# Shaping a nanobody against hydroxymyristoyl-ACP dehydratase

The target is hydroxymyristoyl-ACP dehydratase from Aquimarina, an enzyme of bacterial fatty acid synthesis. The site is a surface of β-strands and adjoining loops, where hydrophobic side chains lie among polar and charged ones.

Target sequence: MTTLSILKELPYQKPFLFVDRIIHVNEQQITGTYTFLEDEYFYKGHQKKEPVTPGFILIECMSQIGLVSLGIYLFRNELRDEPLGVAITDTNIHFYTSVLPGEKVTVISDKEYFKFNILKCKMVMYDSKQNLIAKGTITAKLTP

Starting nanobody (VHH) sequence: EVQLVESGGGLVQAGGSLRLSCVASGITNNFPYAAWYRQPPGNERDWVATISDDSTTYADSVKGRFTVSRDNAKNTLYLQMNSLEPEDTATYYCWDAIREIWGQGTLVTVSS

The two are predicted to dock like this:
């Protein structure tokens, strides 16, 4: 399965797609990137005078790159009638640095647990200057 | 401008050890995420090991024999390779995932 195939199988589209590229993927790890657009819909309301990427949008970006994309890869050899189902069950994310409009982020995710269709990943997010933006864990139930 | 330079490759007998280094130049930051890859003759690049902030991961073929580490003060990534086998013969590359740059590679030849 190619990294481009993973992008095609993502169950997201604009304006709620936060994956530009999958750089690397294997059974244990995935790395991908996204550049937040200057005109993303949420900047108009968050925060009124100085837009910044909401923390929950950063969590969604981390989930789309680090968990959902890896889940697609992990189920690559199974035939499916529908897109991979994903239900997030737990998040524990700490934030260190803000992400502004126009900034590129890199998400790196390590598989911590994958049993009984439950995927837990340890993730980190960096900006283009290698500053730590966020890190922690996300867990989801996957439905192939 | 950032460049990655690998060193420490060479010819070694099976069962021997080598330590590879990857030095980043033109930066003042450490390696928050980096990896080692290898390209056996006539083959594609294969993932070997990854180091991120507080974790390391390894390909099954090298687990227990190879150790990745770094020295943030020197902007240097290391790969300690022990119990080398002829199948480990490859050009070894370091990879900075955030900047999306590769080093030029260092050749490791393991003779039987």
């Amino acid at each position: 399965m190619t990294t481009l195939s993973i992008l095609k199988e993502l169950p997201y589209q604009k304006p709620f797609l936060f994956v530009d590229r999958i750089i690397h993927v294997n059974e244990q790890q995935i790395t991908g990137t996204y550049t937040f657009l200057e005109d993303e819909y949420f900047y108009k309301g968050h925060q009124k005078k100085e837009p910044v990427t909401p923390g929950f949008i950063l969590i969604e970006c981390m989930s789309q790159i680090g968990l959902v994309s890896l889940g697609i890869y992990l189920f690559r050899n199974e035939l499916r009638d529908e897109p991979l189902g994903v239900a997030i069950t737990d998040t524990n994310i700490h934030f260190y640095t803000s992400v502004l409009p126009g900034e590129k982020v890199t998400v790196i995710s390590d598989k911590e647990y994958f049993k009984f269709n439950i995927l837990k990943c340890k993730m980190v997010m960096y900006d283009s200057k290698q500053n730590l933006i966020a890190k922690g864990t996300i867990t989801a139930k996957l439905t192939p | 401008e950032v460049q990655l330079v690998e060193s420490g490759g060479g010819l070694v007998q099976a069962g021997g050890s080598l330590r590879l280094s990857c030095v980043a130049s033109g930066i003042t930051n450490n390696f928050p995420y980096a990896a080692w890859y290898r390209q056996p003759p006539g083959n594609e690049r294969d993932w070997v090991a990854t180091i991120s902030d507080d974790s390391t991961t390894y390909a099954d073929s090298v687990k227990g024999r190879f150790t990745v580490s770094r020295d943030n003060a020197k902007n240097t990534l290391y790969l300690q390779m022990n119990s080398l086998e002829p199948e480990d013969t490859a050009t070894y590359y370091c990879w900075d995932a955030i900047r999306e740059i590769w080093g030029q590679g260092t050749l490791v030849t393991v003779s039987s």

All structures and binding outcomes here are computational estimates, and none has been measured. Residues are numbered sequentially along each chain, without an antibody numbering scheme, and belong to the nanobody unless marked as the target's.

At the start, all three complementarity-determining regions (CDRs) meet the target, as does framework residue W47. Each mutant is built from the current lead, the best design so far, and compared with it.

## CDR1 and CDR3 around target Q130 and I108

The first mutant carries F31I in CDR1, and its predicted affinity is essentially unchanged. F31 has no consistent contact with the target, and I31 only grazes target Q130. Exchanging one hydrophobic side chain for another seems to matter little at this edge of the interface. The starting design remains the current lead.

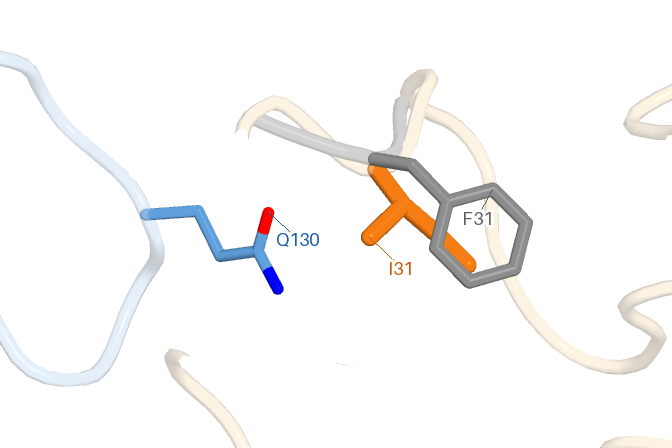
F31I is shown near target Q130, with the old side chain in gray, the new one in orange and the target residue in blue. Throughout, dashed lines are the polar contacts of just the one model drawn; the text follows the consensus of the predictions, so the two can differ.

R99L, in CDR3, comes out ahead in the prediction. Arginine both hydrogen-bonds to target Q130 and rests against it, whereas leucine keeps only the packing. A hydrogen bond from Y33 to target T31 also disappears. These losses do not explain the gain, although removing a positive charge near the target's lysines may help. R99L is carried forward.

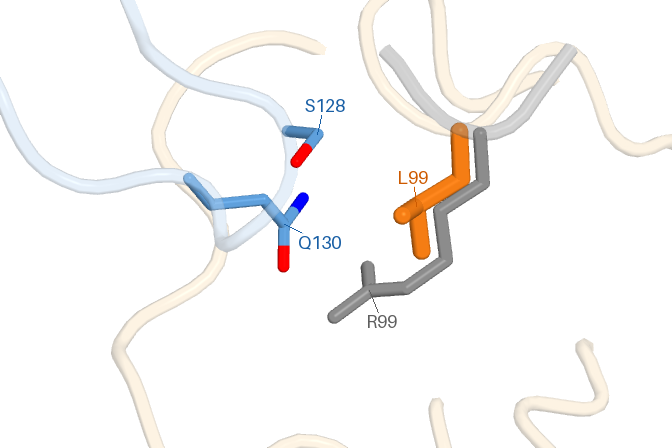
R99L is shown beside target S128 and Q130.

With P32N+Y33V+D54S, spanning CDR1 and CDR2, predicted affinity is higher. N32 stays against target Y126 and adds hydrogen bonds to target Q130, helped by donor groups that proline lacks. V33 gives up the tyrosine's hydrogen bond to target Q29 but lies against both target I108 and Y126. S54 trades salt bridges with target K122 and K135 for a hydrogen bond to target D110.

Nearby, S52 gains contact with target I108, suggesting that smaller side chains let the loops settle differently on the strands. No single substitution can take the credit, and all three enter the current lead.

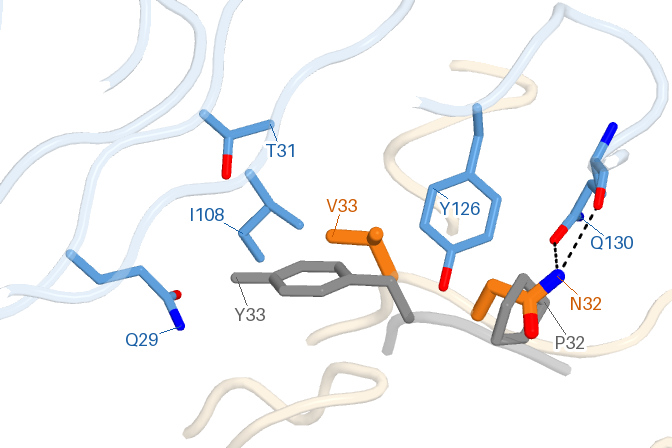
Y33V and P32N are shown with target Q29, T31, I108, Y126 and Q130.

F31L+T50N+I98L alters all three CDRs and falls far behind in the prediction. In the current lead, F31 and T50 only brush the target, while I98 nestles among target T106, Y126, S128 and Q130. The mutant cannot be placed reliably on the target, so its contacts are unknown. Leucine's different branching may disturb the fit at position 98, but the other substitutions could contribute. None is kept.

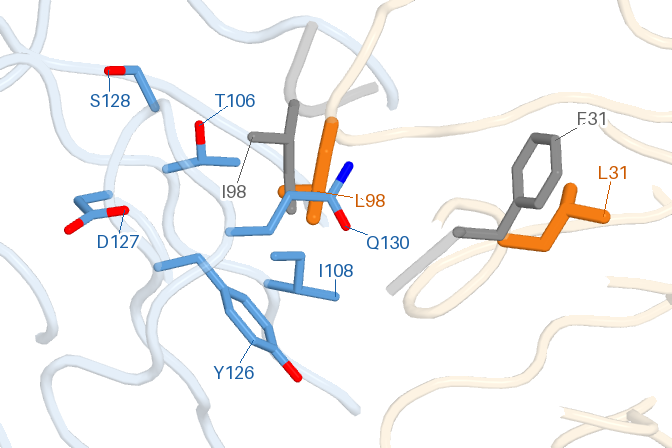
I98L and F31L are shown with target T106, I108, Y126, S128 and Q130.

The CDR3 substitution A97I raises predicted affinity. Alanine scarcely reaches target I23, whereas the larger isoleucine packs against target I108. Framework residue Y37 also gains a hydrogen bond and packing with target H24, although N32 loses some contacts. A likely reading is that isoleucine covers hydrophobic strand surface that a methyl group leaves open. This mutant becomes the current lead.

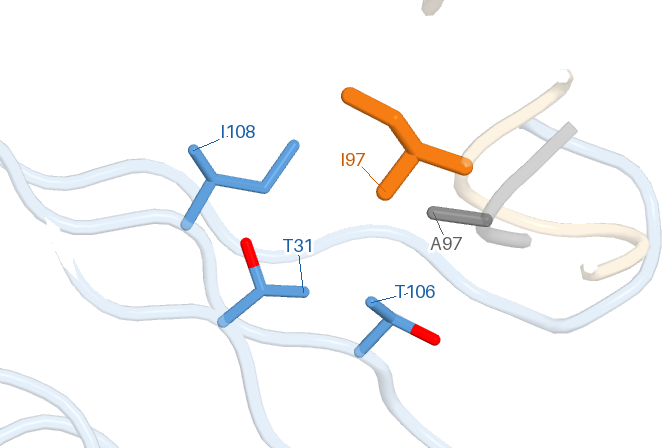
A97I is shown with target T31, T106 and I108.

## CDR2 and CDR3 along the target strands

Y58D, in CDR2, comes out behind in the prediction and is set aside. Either residue hydrogen-bonds to target Q28 through its own backbone, so the direct contact does not account for the difference. Farther along the loop, D53 loses its backbone hydrogen bonds to target Y126 and K135 and its packing against target L132. The tyrosine may help hold CDR2 in position.

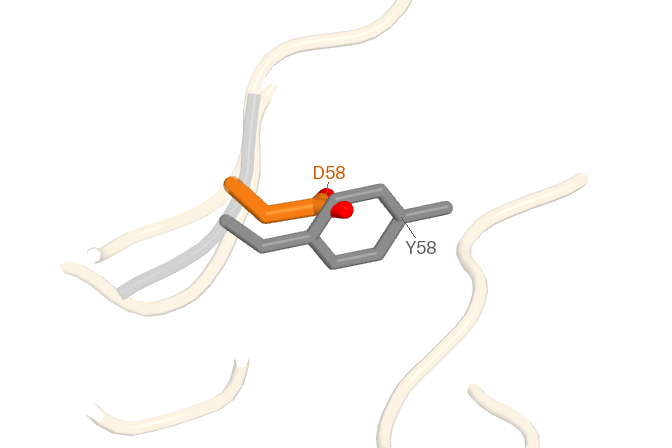
Y58D is shown with no target residue close enough to be drawn.

For V33T+D53S+S55K, in CDR1 and CDR2, predicted affinity is much lower. T33, similar in shape to valine, still meets target Y126 and also reaches target I108. K55 replaces the serine's hydrogen bond to target D110 with packing, and bonds to the backbone of target K111.

The sharpest change is at position 53. Aspartate engages target Y126, L132 and K135, but serine merely skims target V124. That loss is a plausible cause, though it is not tested alone and Y37 also leaves target H24. The current lead stands.

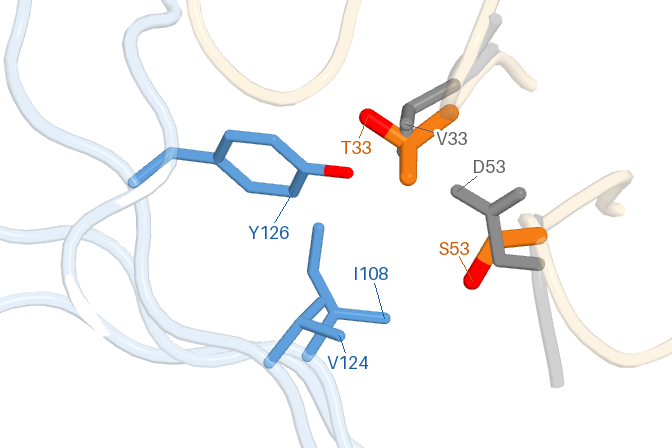
D53S and V33T are shown with target I108, V124 and Y126, with the old binder superimposed on the new pose.

I27Q+I97V+I98L, in CDR1 and CDR3, lands far behind in the prediction. Position 27 loses only a marginal contact with target Q130. V97, one carbon smaller than isoleucine, no longer packs against target I108, and L98 keeps target T106, Y126 and Q130 but loses target S128. Both CDR3 substitutions preserve hydrophobicity, which suggests that exact size and branching matter here, although their effects cannot be separated from that of I27Q. The mutant is discarded.

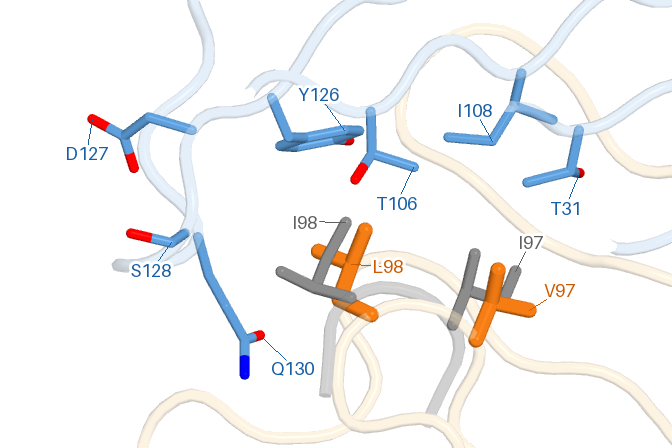
I98L and I97V are shown with target T31, T106, I108, Y126, S128 and Q130.

S54E, in CDR2, lowers predicted affinity. Serine lies against target V124 and makes a backbone hydrogen bond to target K122. Glutamate keeps the packing and forms a salt bridge with target K135, but the backbone bond disappears, and neighboring D53 loses its packing against target Y126 and L132. The new ion pair apparently does not repay the disturbance to the loop, so S54 stays.

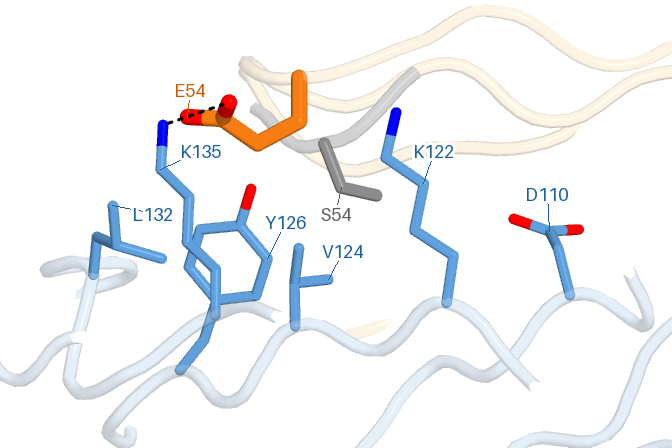
S54E is shown among target D110, K122, V124, Y126, L132 and K135.

N29Y+S54E+D96V, with one substitution in each CDR, has much lower predicted affinity. Y29 bonds to target Q130 in place of the asparagine's hydrogen bond to the backbone of target K129. E54 again pairs with target K135 while D53 loses contacts, and valine cannot reproduce the hydrogen bond from D96 to target Q130. Since S54E alone costs less, one or both of its companions probably add to the penalty. The current lead is unchanged.

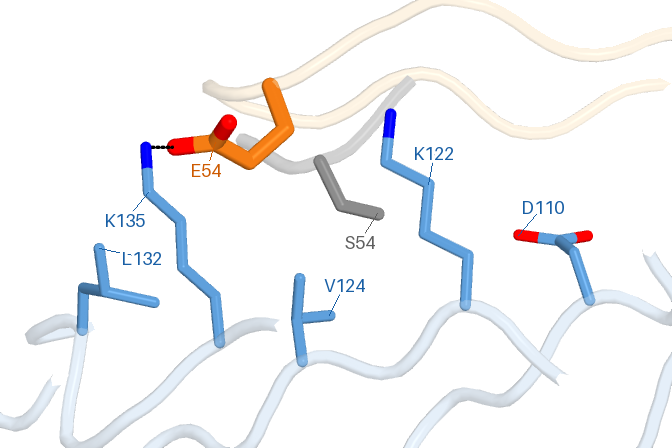
S54E is shown in this combination with target D110, K122, V124, L132 and K135.

## The charged borders of the site

E100D, in CDR3, comes out far behind in the prediction. Glutamate forms salt bridges with target R21 and K104 and lies against target I23. Aspartate carries the same charge on a chain one methylene shorter, yet makes no lasting contact. Framework residue W47 also loses its packing against target Q28 and Q29. Charge alone is evidently insufficient, and the carboxylate seems to need glutamate's reach. E100 is retained.

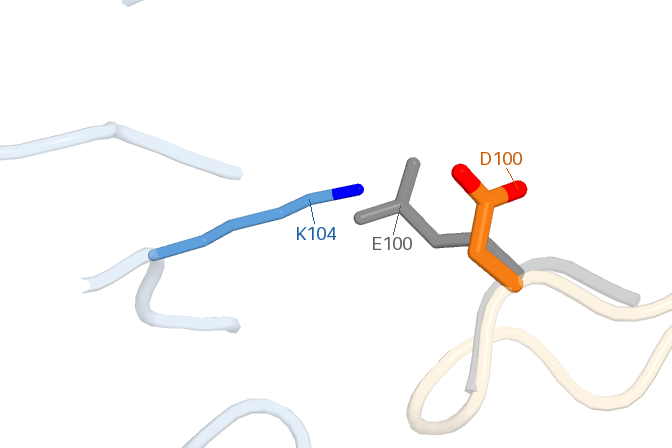
E100D is shown near target K104, with the old binder superimposed on the new pose.

With D53Q+T57R+D96S, in CDR2 and CDR3, predicted affinity drops sharply. R57 gains a salt bridge with target D110 but gives up the threonine's hydrogen bond to target Q29. Q53 still touches target Y126, but lacks the aspartate's backbone hydrogen bonds and its contact with target L132. S96 loses the bond to target Q130. The losses appear to outweigh the added salt bridge, and none of these substitutions is carried forward.

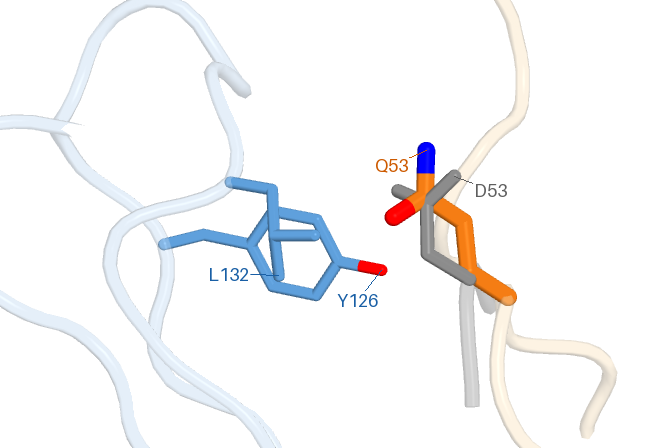
D53Q is shown beside target Y126 and L132.

## The loops around target Y126

L99F, in CDR3, comes out about level in the prediction. Leucine lightly touches target S128 and Q130, and the larger phenylalanine packs more fully against the latter. Elsewhere, D60 gains a hydrogen bond to target Q28 while N29 loses its bond to target K129. Position 99 seems to accept either hydrophobic residue, and the current lead keeps leucine.

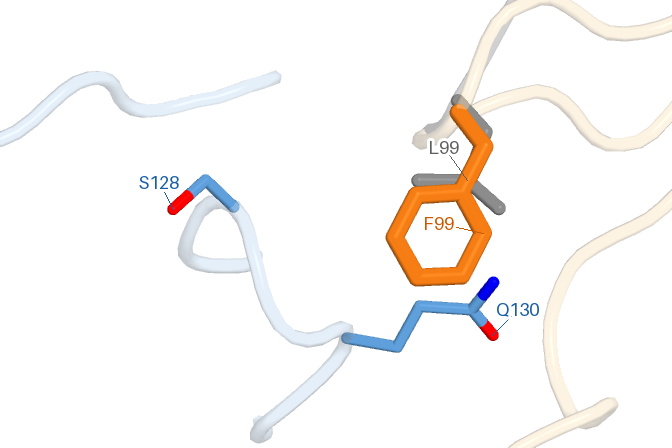
L99F is shown beside target S128 and Q130.

The CDR1 mutant N29S+N30R+N32P leaves predicted affinity about the same. S29 loses the asparagine's contacts with target K129, and R30 only brushes target Q130, N131 and L132. The restored P32 rests against target Y126 and Q130, where N32 now makes little contact. Gains and losses may cancel, or these positions may simply be tolerant. The substitutions are not adopted.

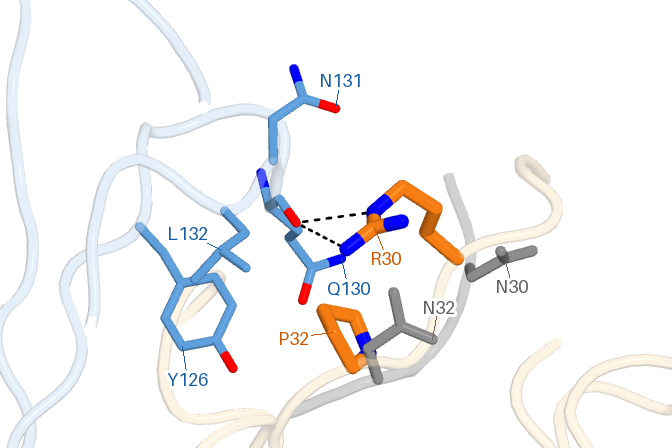
N30R and N32P are shown with target Y126, Q130, N131 and L132.

F31I+A34M+S55G, in CDR1 and CDR2, comes out ahead in the prediction and becomes the current lead. None of the new residues makes a consistent target contact, and G55 gives up the serine's hydrogen bond to target D110, so the contacts do not explain the result. Methionine might improve packing within the nanobody, or glycine might ease the CDR2 turn. F31I alone is neutral in the starting design, but its share here is unknown.

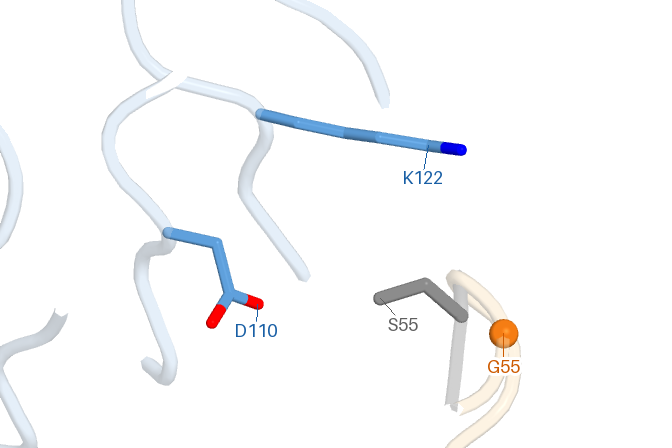
S55G is shown near target D110 and K122.

V33I, in CDR1, makes little difference to predicted affinity. Isoleucine preserves the valine's contact with target Y126 and extends to target Q130, while D60 gains contacts with target Q28. There appears to be room for the extra carbon but little reward for it, so V33 stays.

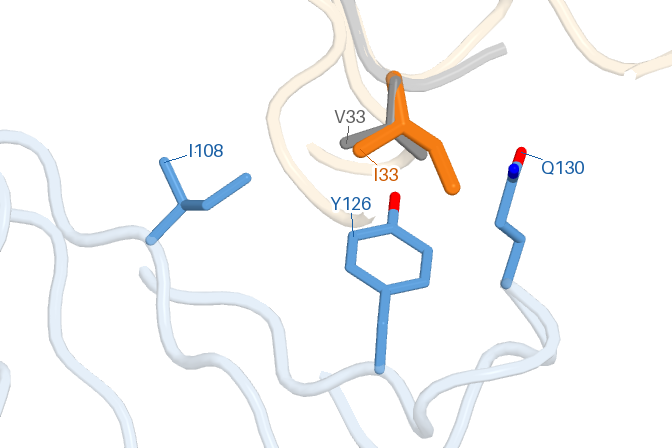
V33I is shown with target I108, Y126 and Q130.

D53G+I98Q+E100L, in CDR2 and CDR3, falls far behind in the prediction and is not kept. No reliable bound arrangement emerges, so only the old contacts can guide interpretation. Glycine removes the side chain beside target Y126 and L132, glutamine puts a polar amide where I98 packs, and leucine cannot form salt bridges with target R21 and K104. Any of these could contribute.

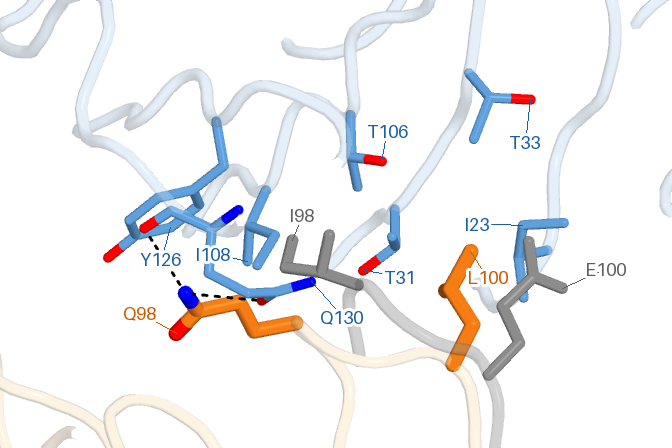
I98Q and E100L are shown with target I23, T31, T33, T106, I108, Y126 and Q130.

## The whole interface

The best design carries F31I+P32N+Y33V+A34M+D54S+S55G+A97I+R99L. It comes out far ahead of the starting nanobody in the prediction, and its interface is modeled with confidence.

Final sequence: EVQLVESGGGLVQAGGSLRLSCVASGITNNINVMAWYRQPPGNERDWVATISDSGTTYADSVKGRFTVSRDNAKNTLYLQMNSLEPEDTATYYCWDIILEIWGQGTLVTVSS

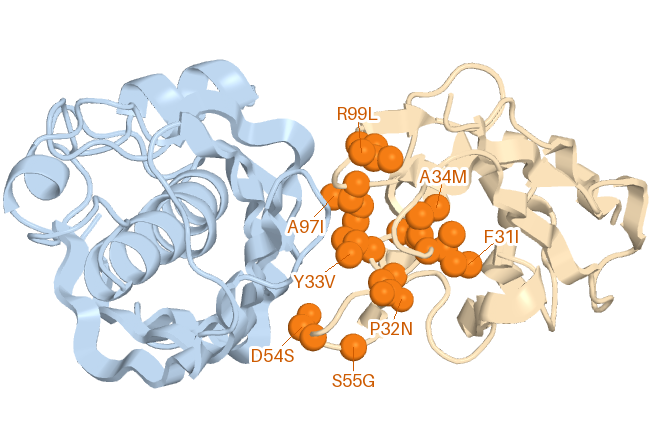
The final complex is shown with the target in pale blue, the binder in pale orange and the side chains that differ from the start as orange spheres.

The predictions favor a hydrophobic center, with I97 against target I108, I98 among target T106, Y126, S128 and Q130, and valine or isoleucine at position 33 against target Y126. Beside this center, they favor glutamate at position 100, long enough to reach target R21 and K104, and leucine or phenylalanine over arginine at position 99.

In CDR2, the preferred arrangement keeps D53 against target Y126, L132 and K135, with a small serine at position 54 and tyrosine at position 58. The framework aromatics Y37 and W47 extend the modeled interface to target H24, Q28 and Q29, while positions 29 to 32 appear more forgiving.

The predictions argue against shortening E100, placing glutamate at position 54 or placing aspartate at position 58. Every combination that replaces D53, D96 or I98 also fares much worse, although none of those positions is tested alone. On this surface, a new salt bridge is not expected to improve binding if it comes at the cost of the packing and backbone hydrogen bonds of CDR2.